The target is a thioredoxin-like protein from the bacterium Arcicella. Its binding site spans loops and helices, mixing aromatic side chains with charged ones, many of them acidic.

Target sequence: MKPLQKLICLSFLLAFLAFKADTNIDLQTKAKSEHKNIVVYFCGSDWCSICTKFKKSFLVKTEVETLLQSQYVYYVADFPQRTKLEPNLEKYNEFLADKLNPEGEFPLLVIADENLVVKEKIHATLSEDLAFQKLKNNGK

The binder is a 116-residue nanobody, which starts as: QVQLVESGGGLVQPRGSLRLSCAASGFTDRKYWMSWYRQAPGKEREMVSTISYNGRSINYSDSVKGRFTISRDNAKNTVYLHMNSLKPEDTAVYYCNAGRTWSGPWGQGTQVTVSS

Structure prediction before any mutation:
Amino acid sequence: MKPLQKLICLSFLLAFLAFKADTNIDLQTKAKSEHKNIVVYFCGSDWCSICTKFKKSFLVKTEVETLLQSQYVYYVADFPQRTKLEPNLEKYNEFLADKLNPEGEFPLLVIADENLVVKEKIHATLSEDLAFQKLKNNGK
Amino acid sequence: QVQLVESGGGLVQPRGSLRLSCAASGFTDRKYWMSWYRQAPGKEREMVSTISYNGRSINYSDSVKGRFTISRDNAKNTVYLHMNSLKPEDTAVYYCNAGRTWSGPWGQGTQVTVSS
């Protein structure tokens, strides 16, 4: 390979590796680097009225939002049925559902460790005080 | 691959009742939530109801809430839609879906016609 061609090939390889690193961000990698547990909120933004109520009554409360943002890697796994998700996002949400929500419950708030092992499940029927205590007890 | 077969559609009088069935086959070890959709002539397919695998998480569209009931029998791999107090507006092809996303899988549908 000519010196210029080797440089172009090396530059493409480095750009590919940098692109791979940017697209390799996932909940496990982030949780391990930040030493945090993971919270995933499973919802159906365009069909699940119970999910909308749960978000508005609990998840947007200042103390809950602050706890999720500060002590967890927090992720919203949305499963819309009238809009298309970006294909890689759809695939990732399906992967999380297979690991954390195999029953397909909506809404569901799941607390997991950095290896996606479930620690707690919070259903919308749980009292807000108990739901908040589960979040406080599993925060790092 | 999952295959879905809807049945139980037909012609019914207003305020009448029907029971739709969705028989699923080809499932392996994965659990699926199941959904009913409907599509009226010239309209987009719309969600009617969903049910989790364990039956504990159920959702209805506002247009059918209080009139329709979804249930499942996992021993038969079958989901039901019990439709009561039927209206002409409920006339549509009803489809079941056994996926977590819009992409499917889908059944071939069963026609429900509510006479005016």

Everything said here about binding comes from computed structures and outcomes, with nothing measured. Numbering is sequential along each chain, without an antibody scheme, and CDR1 to CDR3 are the nanobody's binding loops. Each trial alters the baseline, meaning the best design so far.

## Trial 1: N59V

Problem: What does N59V in the binder's CDR2 do?

Solution: The variant is predicted to bind worse, so N59 stays. Asparagine rests against target W47, whereas valine yields no reliable binding arrangement. A branched, nonpolar side chain may fit beside that ring less well than a flat amide.

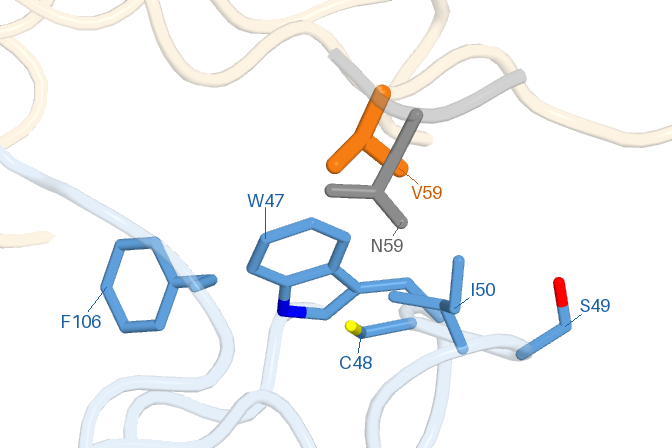
N59V near target W47 and F106, with the old side chain gray, the new one orange and target residues blue. Each close-up shows one of several predicted models, with close polar atoms joined by dashes; the text goes by what most predictions agree on, which may be fewer bonds.

## Trial 2: T101Y

Problem: How does T101Y in CDR3 fare?

Solution: Predicted affinity is higher, and this becomes the baseline. Threonine touches and hydrogen-bonds to target E90. Tyrosine lies against target F79, E90 and E94 and bonds to E90's backbone, suggesting that a single ring with a polar tip suits this partly aromatic, partly acidic patch.

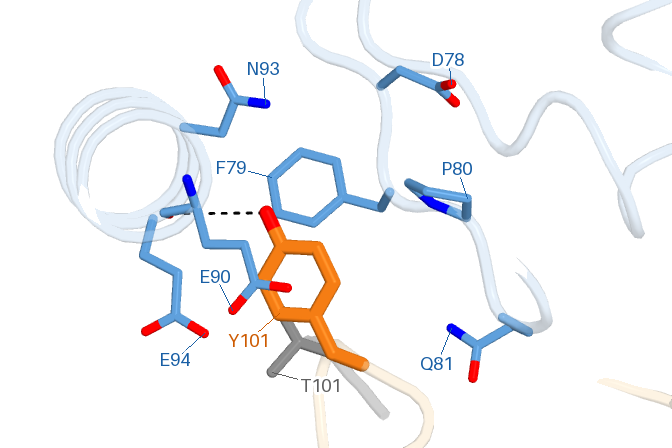
T101Y beside target F79, E90 and E94.

## Trial 3: T50V and R100H

Problem: What happens when T50V in CDR2 accompanies R100H in CDR3?

Solution: The pair is predicted to bind far worse and is dropped. In the baseline, T50 touches target W47, while R100 meets target F79 and forms a salt bridge with D98. The variant has no dependable placement. Shorter, mostly neutral histidine could forfeit that bridge, but this trial cannot separate the substitutions.

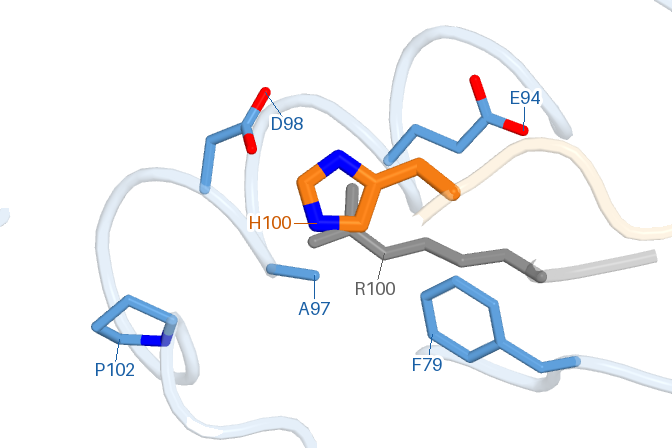
R100H near target F79, E94 and D98.

## Trial 4: N54S and Y101T

Problem: What about N54S in CDR2 with Y101T in CDR3?

Solution: Predicted affinity is lower, and the baseline holds. Serine, like asparagine, hydrogen-bonds to target E103, but threonine trades tyrosine's broad contacts for a graze of target F79. Binder K31 loses its salt bridge to E103, while binder M47 gains contact with target Q81. Undoing trial 2 probably contributes, leaving serine's role uncertain.

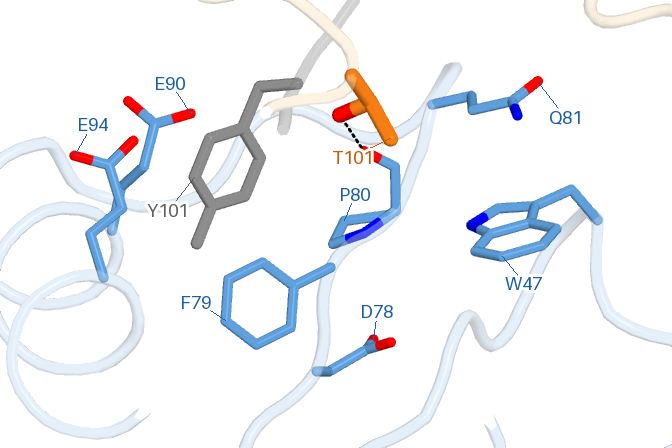
Y101T beside target F79, E90 and E94.

## Trial 5: S57K

Problem: How does S57K in CDR2 affect the design?

Solution: It is predicted to bind much worse, so serine remains. S57 sits against target E105 and hydrogen-bonds to the backbone of F106. Lysine gives no convincing complex despite the nearby negative charge, perhaps because this spot needs a short hydrogen-bonding group.

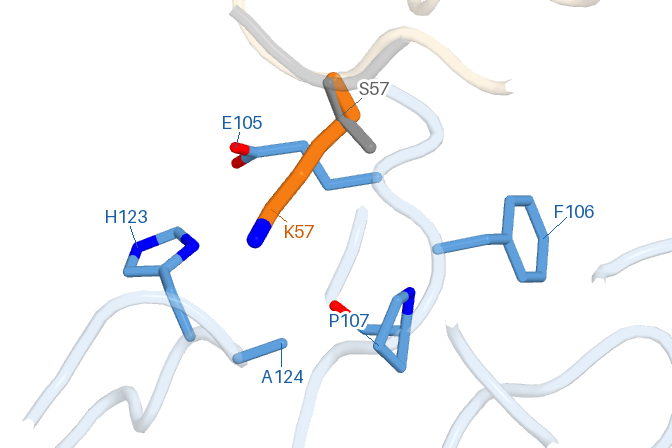
S57K laid onto the earlier design's pose, near target E105 and F106.

## Trial 6: Y101S

Problem: What follows from Y101S in CDR3?

Solution: Predicted affinity is lower, and tyrosine stays. Serine bonds through its own backbone to target E94 but gives up the ring's contacts with F79, E90 and E94. It seems too small to cover this patch.

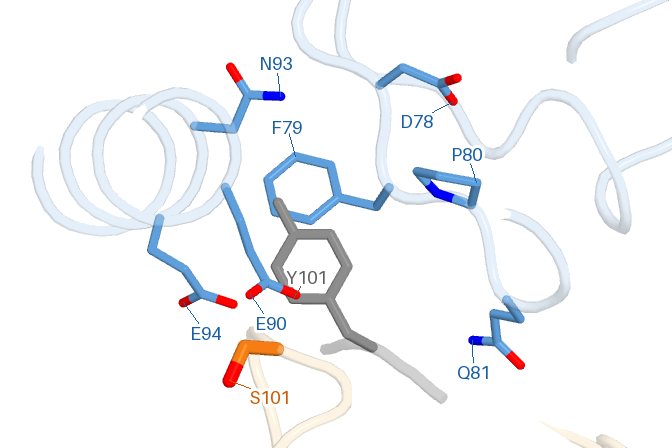
Y101S with target F79, E90 and E94.

## Trial 7: I58G

Problem: Does I58G in CDR2 make a difference?

Solution: The variant is predicted to bind far worse and is discarded. Binder I58 only brushes target I50, so contacts do not explain why the glycine version cannot be placed reliably. Glycine's flexibility might unsettle its binder neighbours, S57 and N59.

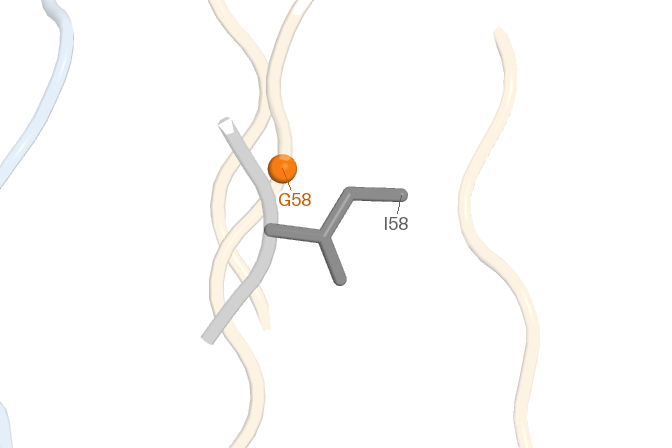
I58G, with no target residue close enough to draw.

## Trial 8: T50L

Problem: What does T50L in CDR2 bring?

Solution: Predicted affinity is essentially unchanged, and the baseline keeps threonine. Both side chains lean on target W47. There appears to be room for a larger nonpolar group, though leucine finds no additional partner.

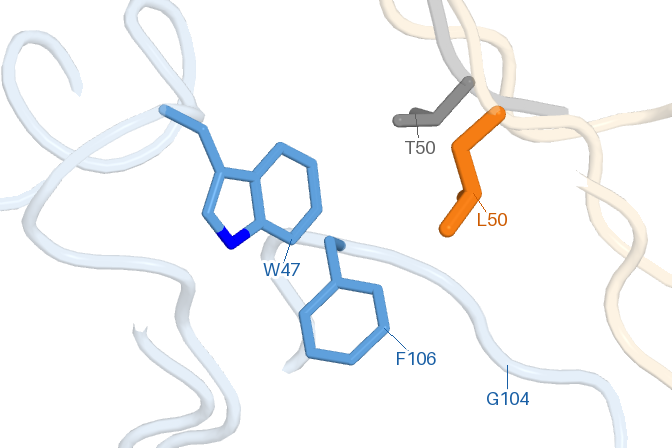
T50L near target W47, G104 and F106.

## Trial 9: N54A

Problem: How does the binder respond to N54A in CDR2?

Solution: It is predicted to bind far worse, so N54 is retained. Asparagine rests on target E103 and bonds to it through the binder's backbone, while alanine leaves the docking uncertain. Alanine has the same backbone groups, so lost side-chain contact or altered loop shape may be responsible.

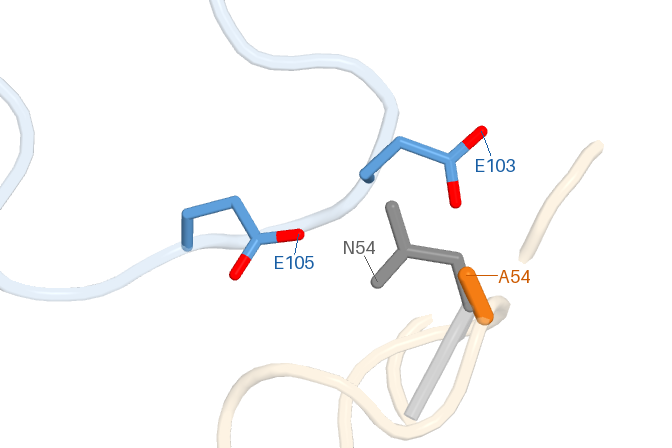
N54A beside target E103 and E105.

## Trial 10: T50N

Problem: What is the effect of T50N in CDR2?

Solution: Predicted affinity is much lower, and the substitution is dropped. Threonine contacts target W47, but asparagine produces no trustworthy complex. Since leucine is tolerated, the likely issue is a polar amide where the tryptophan favors some nonpolar surface.

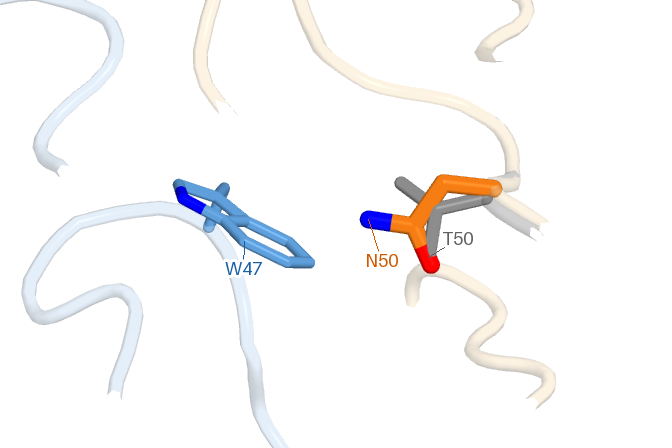
T50N laid onto the earlier design's pose, beside target W47.

## Trial 11: R30F

Problem: Where does R30F in CDR1 lead?

Solution: The design is predicted to bind far worse, so arginine stays. R30 forms salt bridges with target E94 and D98, and with phenylalanine no clear binding mode emerges. An uncharged ring presumably cannot replace that attraction to the acidic helix.

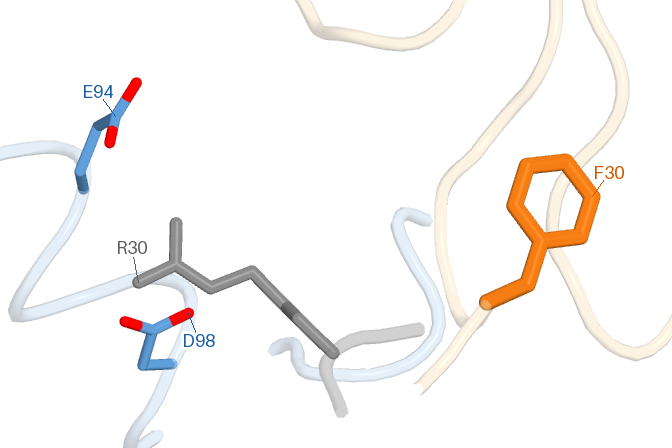
R30F laid onto the earlier design's pose, near target E94 and D98.

## Trial 12: W33L

Problem: What comes of W33L in CDR1?

Solution: This variant is predicted to bind better and becomes the baseline. Tryptophan touches target G104 and F106, while leucine keeps only F106. However, binder R100 gains a salt bridge with target E94 and contact with A97. The smaller residue may let CDR3 settle closer to the helix.

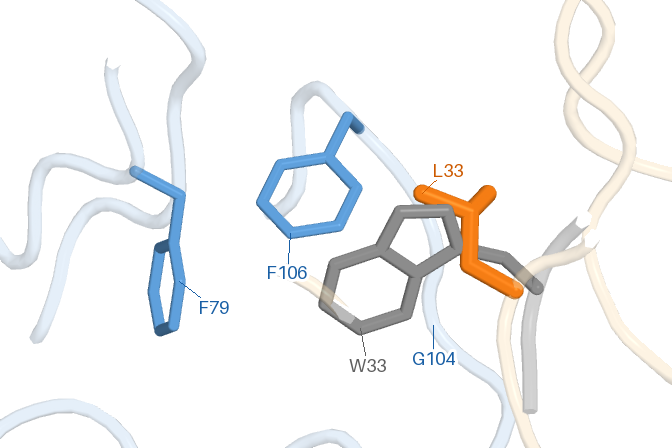
W33L near target F79, G104 and F106.

## Trial 13: N54K and Y101W

Problem: How do N54K in CDR2 and Y101W in CDR3 fare together?

Solution: Predicted affinity is far lower, and neither is kept. Lysine still touches target E103 but lacks the hydrogen bond. Tryptophan exchanges target L85 and E90 for A97 and F106, while binder R100 loses target F79, E94 and A97. New bonds from binder S52 and S57 to target E105 apparently cannot compensate. Either substitution could be responsible.

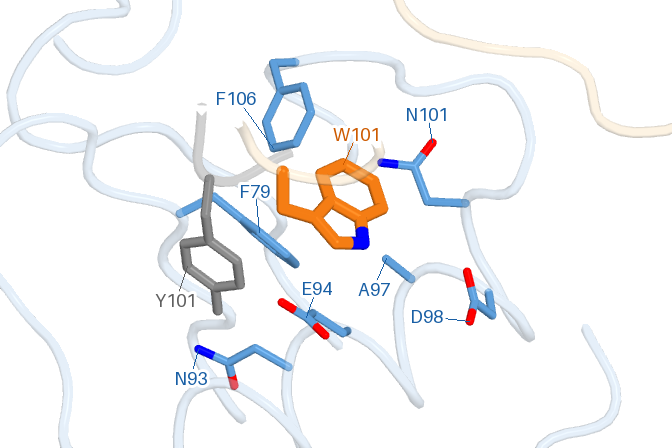
Y101W among target F79, E94, A97 and F106.

## Trial 14: S57P and Y101Q

Problem: What if S57P in CDR2 is paired with Y101Q in CDR3?

Solution: The combination is predicted to bind much worse, leaving the baseline intact. Serine and tyrosine bond to the target backbone at F106 and E90 respectively, and their replacements give no credible docking. Proline lacks a hydroxyl and glutamine lacks a ring, so either loss might matter.

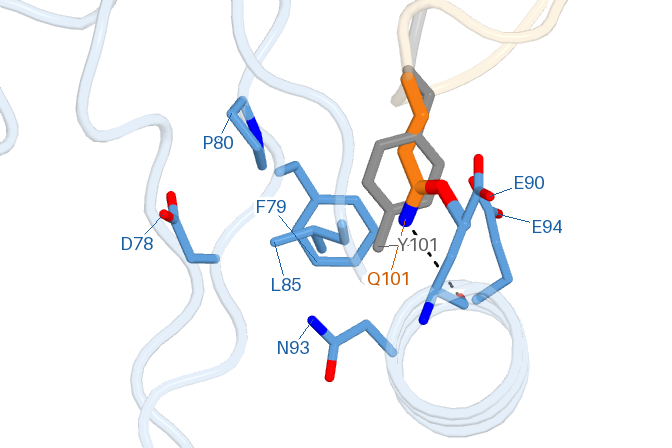
Y101Q near target F79, L85, E90 and E94.

## Trial 15: S57Y

Problem: What does S57Y do in CDR2?

Solution: Predicted affinity is far lower, so S57 remains. No reliable complex replaces the one in which serine meets target E105 and F106. Tyrosine also has a hydroxyl, but probably holds it too far out to make serine's bond.

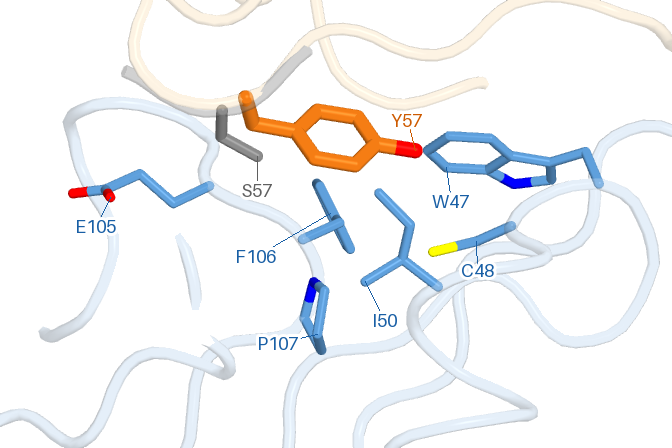
S57Y near target W47, E105 and F106.

## Trial 16: T50V and W102P

Problem: What results from T50V in CDR2 plus W102P in CDR3?

Solution: The pair is predicted to bind better, and both enter the baseline. Valine keeps target W47 and adds Q81, while proline keeps Q81 and releases W47. The binder shifts: its L33 reaches both residues, and its Y37 swaps packing against Q81 for a bond to that residue's backbone. Binder M47 and S52 lose target W47 and E105 respectively.

A better fit around Q81 may explain the gain, though neither substitution can claim it alone. Valine's presence here also makes R100H the likelier cause of trial 3's outcome.

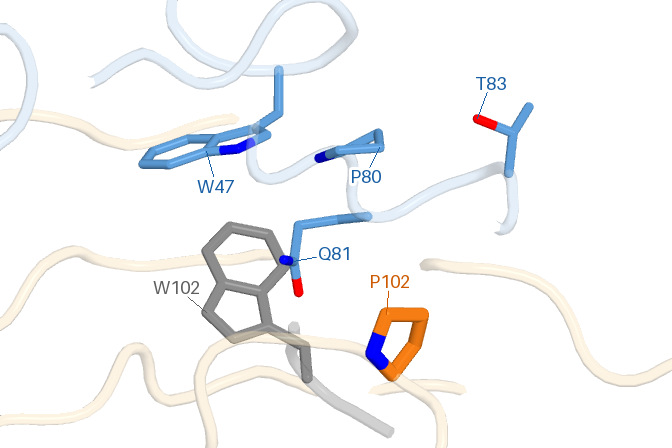
W102P beside target W47 and Q81.

## Trial 17: R100V

Problem: How does R100V in CDR3 play out?

Solution: Predicted affinity is much lower, so arginine is kept. R100 bridges to target E94 and D98, touches F79 and A97, and bonds through its backbone to Q81. Valine merely contacts E90 and E94. The binder moves, its R30 and Y32 gaining contacts as its K31 loses target E103. Arginine's charge and reach both seem important.

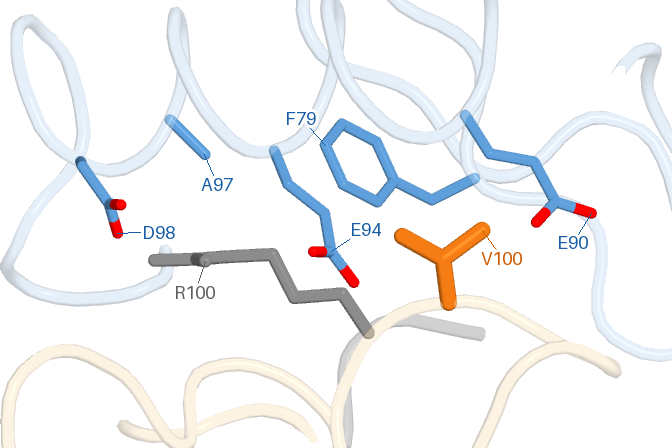
R100V near target E90, E94 and D98.

## Trial 18: Y101W

Problem: What does Y101W in CDR3 do on its own?

Solution: It is predicted to bind far worse and is set aside. Tyrosine nestles among target F79, L85, E90 and E94, bonding to N93 and the backbone of D78. Tryptophan instead lies against Q81, R82 and T83 in a shifted complex, where binder R100 loses target F79, Q81 and A97. The larger ring, lacking a hydroxyl, apparently fits tyrosine's niche poorly.

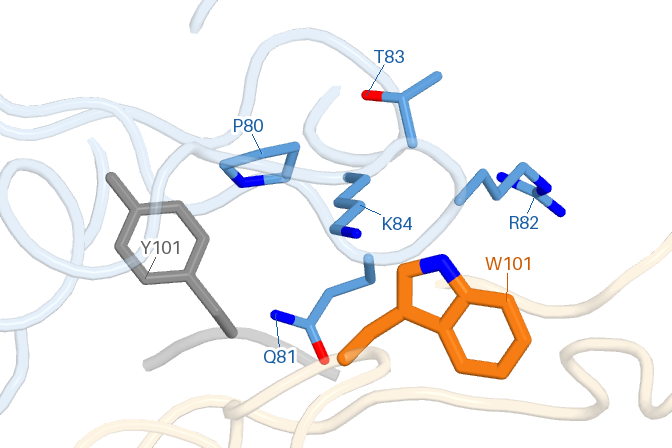
Y101W near target Q81, R82 and T83, with the old binder laid onto the new pose.

## What the target wants

The best design overall comes from trial 16. It carries W33L, T50V, T101Y and W102P, and is predicted to bind far better than the start, with a confidently modelled interface.

Final sequence: QVQLVESGGGLVQPRGSLRLSCAASGFTDRKYLMSWYRQAPGKEREMVSVISYNGRSINYSDSVKGRFTISRDNAKNTVYLHMNSLKPEDTAVYYCNAGRYPSGPWGQGTQVTVSS

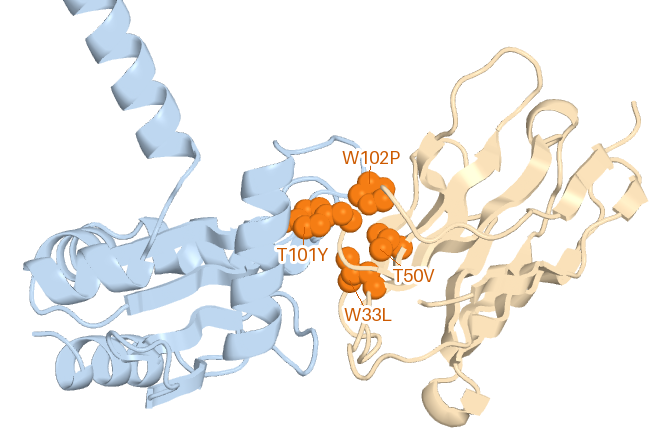
The whole final complex, with the target pale blue, the binder pale orange and side chains that differ from the start as orange spheres.

The predictions favor positive charge facing the target's acidic residues. Binder R100 pairs with target E94 and D98, R30 with D98, and K31 with E103. At binder position 101 they favor tyrosine, whose ring and hydroxyl suit the patch around target F79 better than serine, threonine or tryptophan.

Around target W47, Q81 and F106, they favor modest nonpolar side chains: binder L33 and, as a pair, V50 and P102. Polar binder residues complete the fit, with Y37, S57 and N59 bonding to the target backbone at Q81, F106 and W47 respectively.

The predictions argue against removing either arginine, putting a long or bulky residue at binder position 57, or placing asparagine at 50 or valine at 59. They also disfavor trimming binder N54 to alanine or I58 to glycine, a reminder that residues with little direct contact can still matter.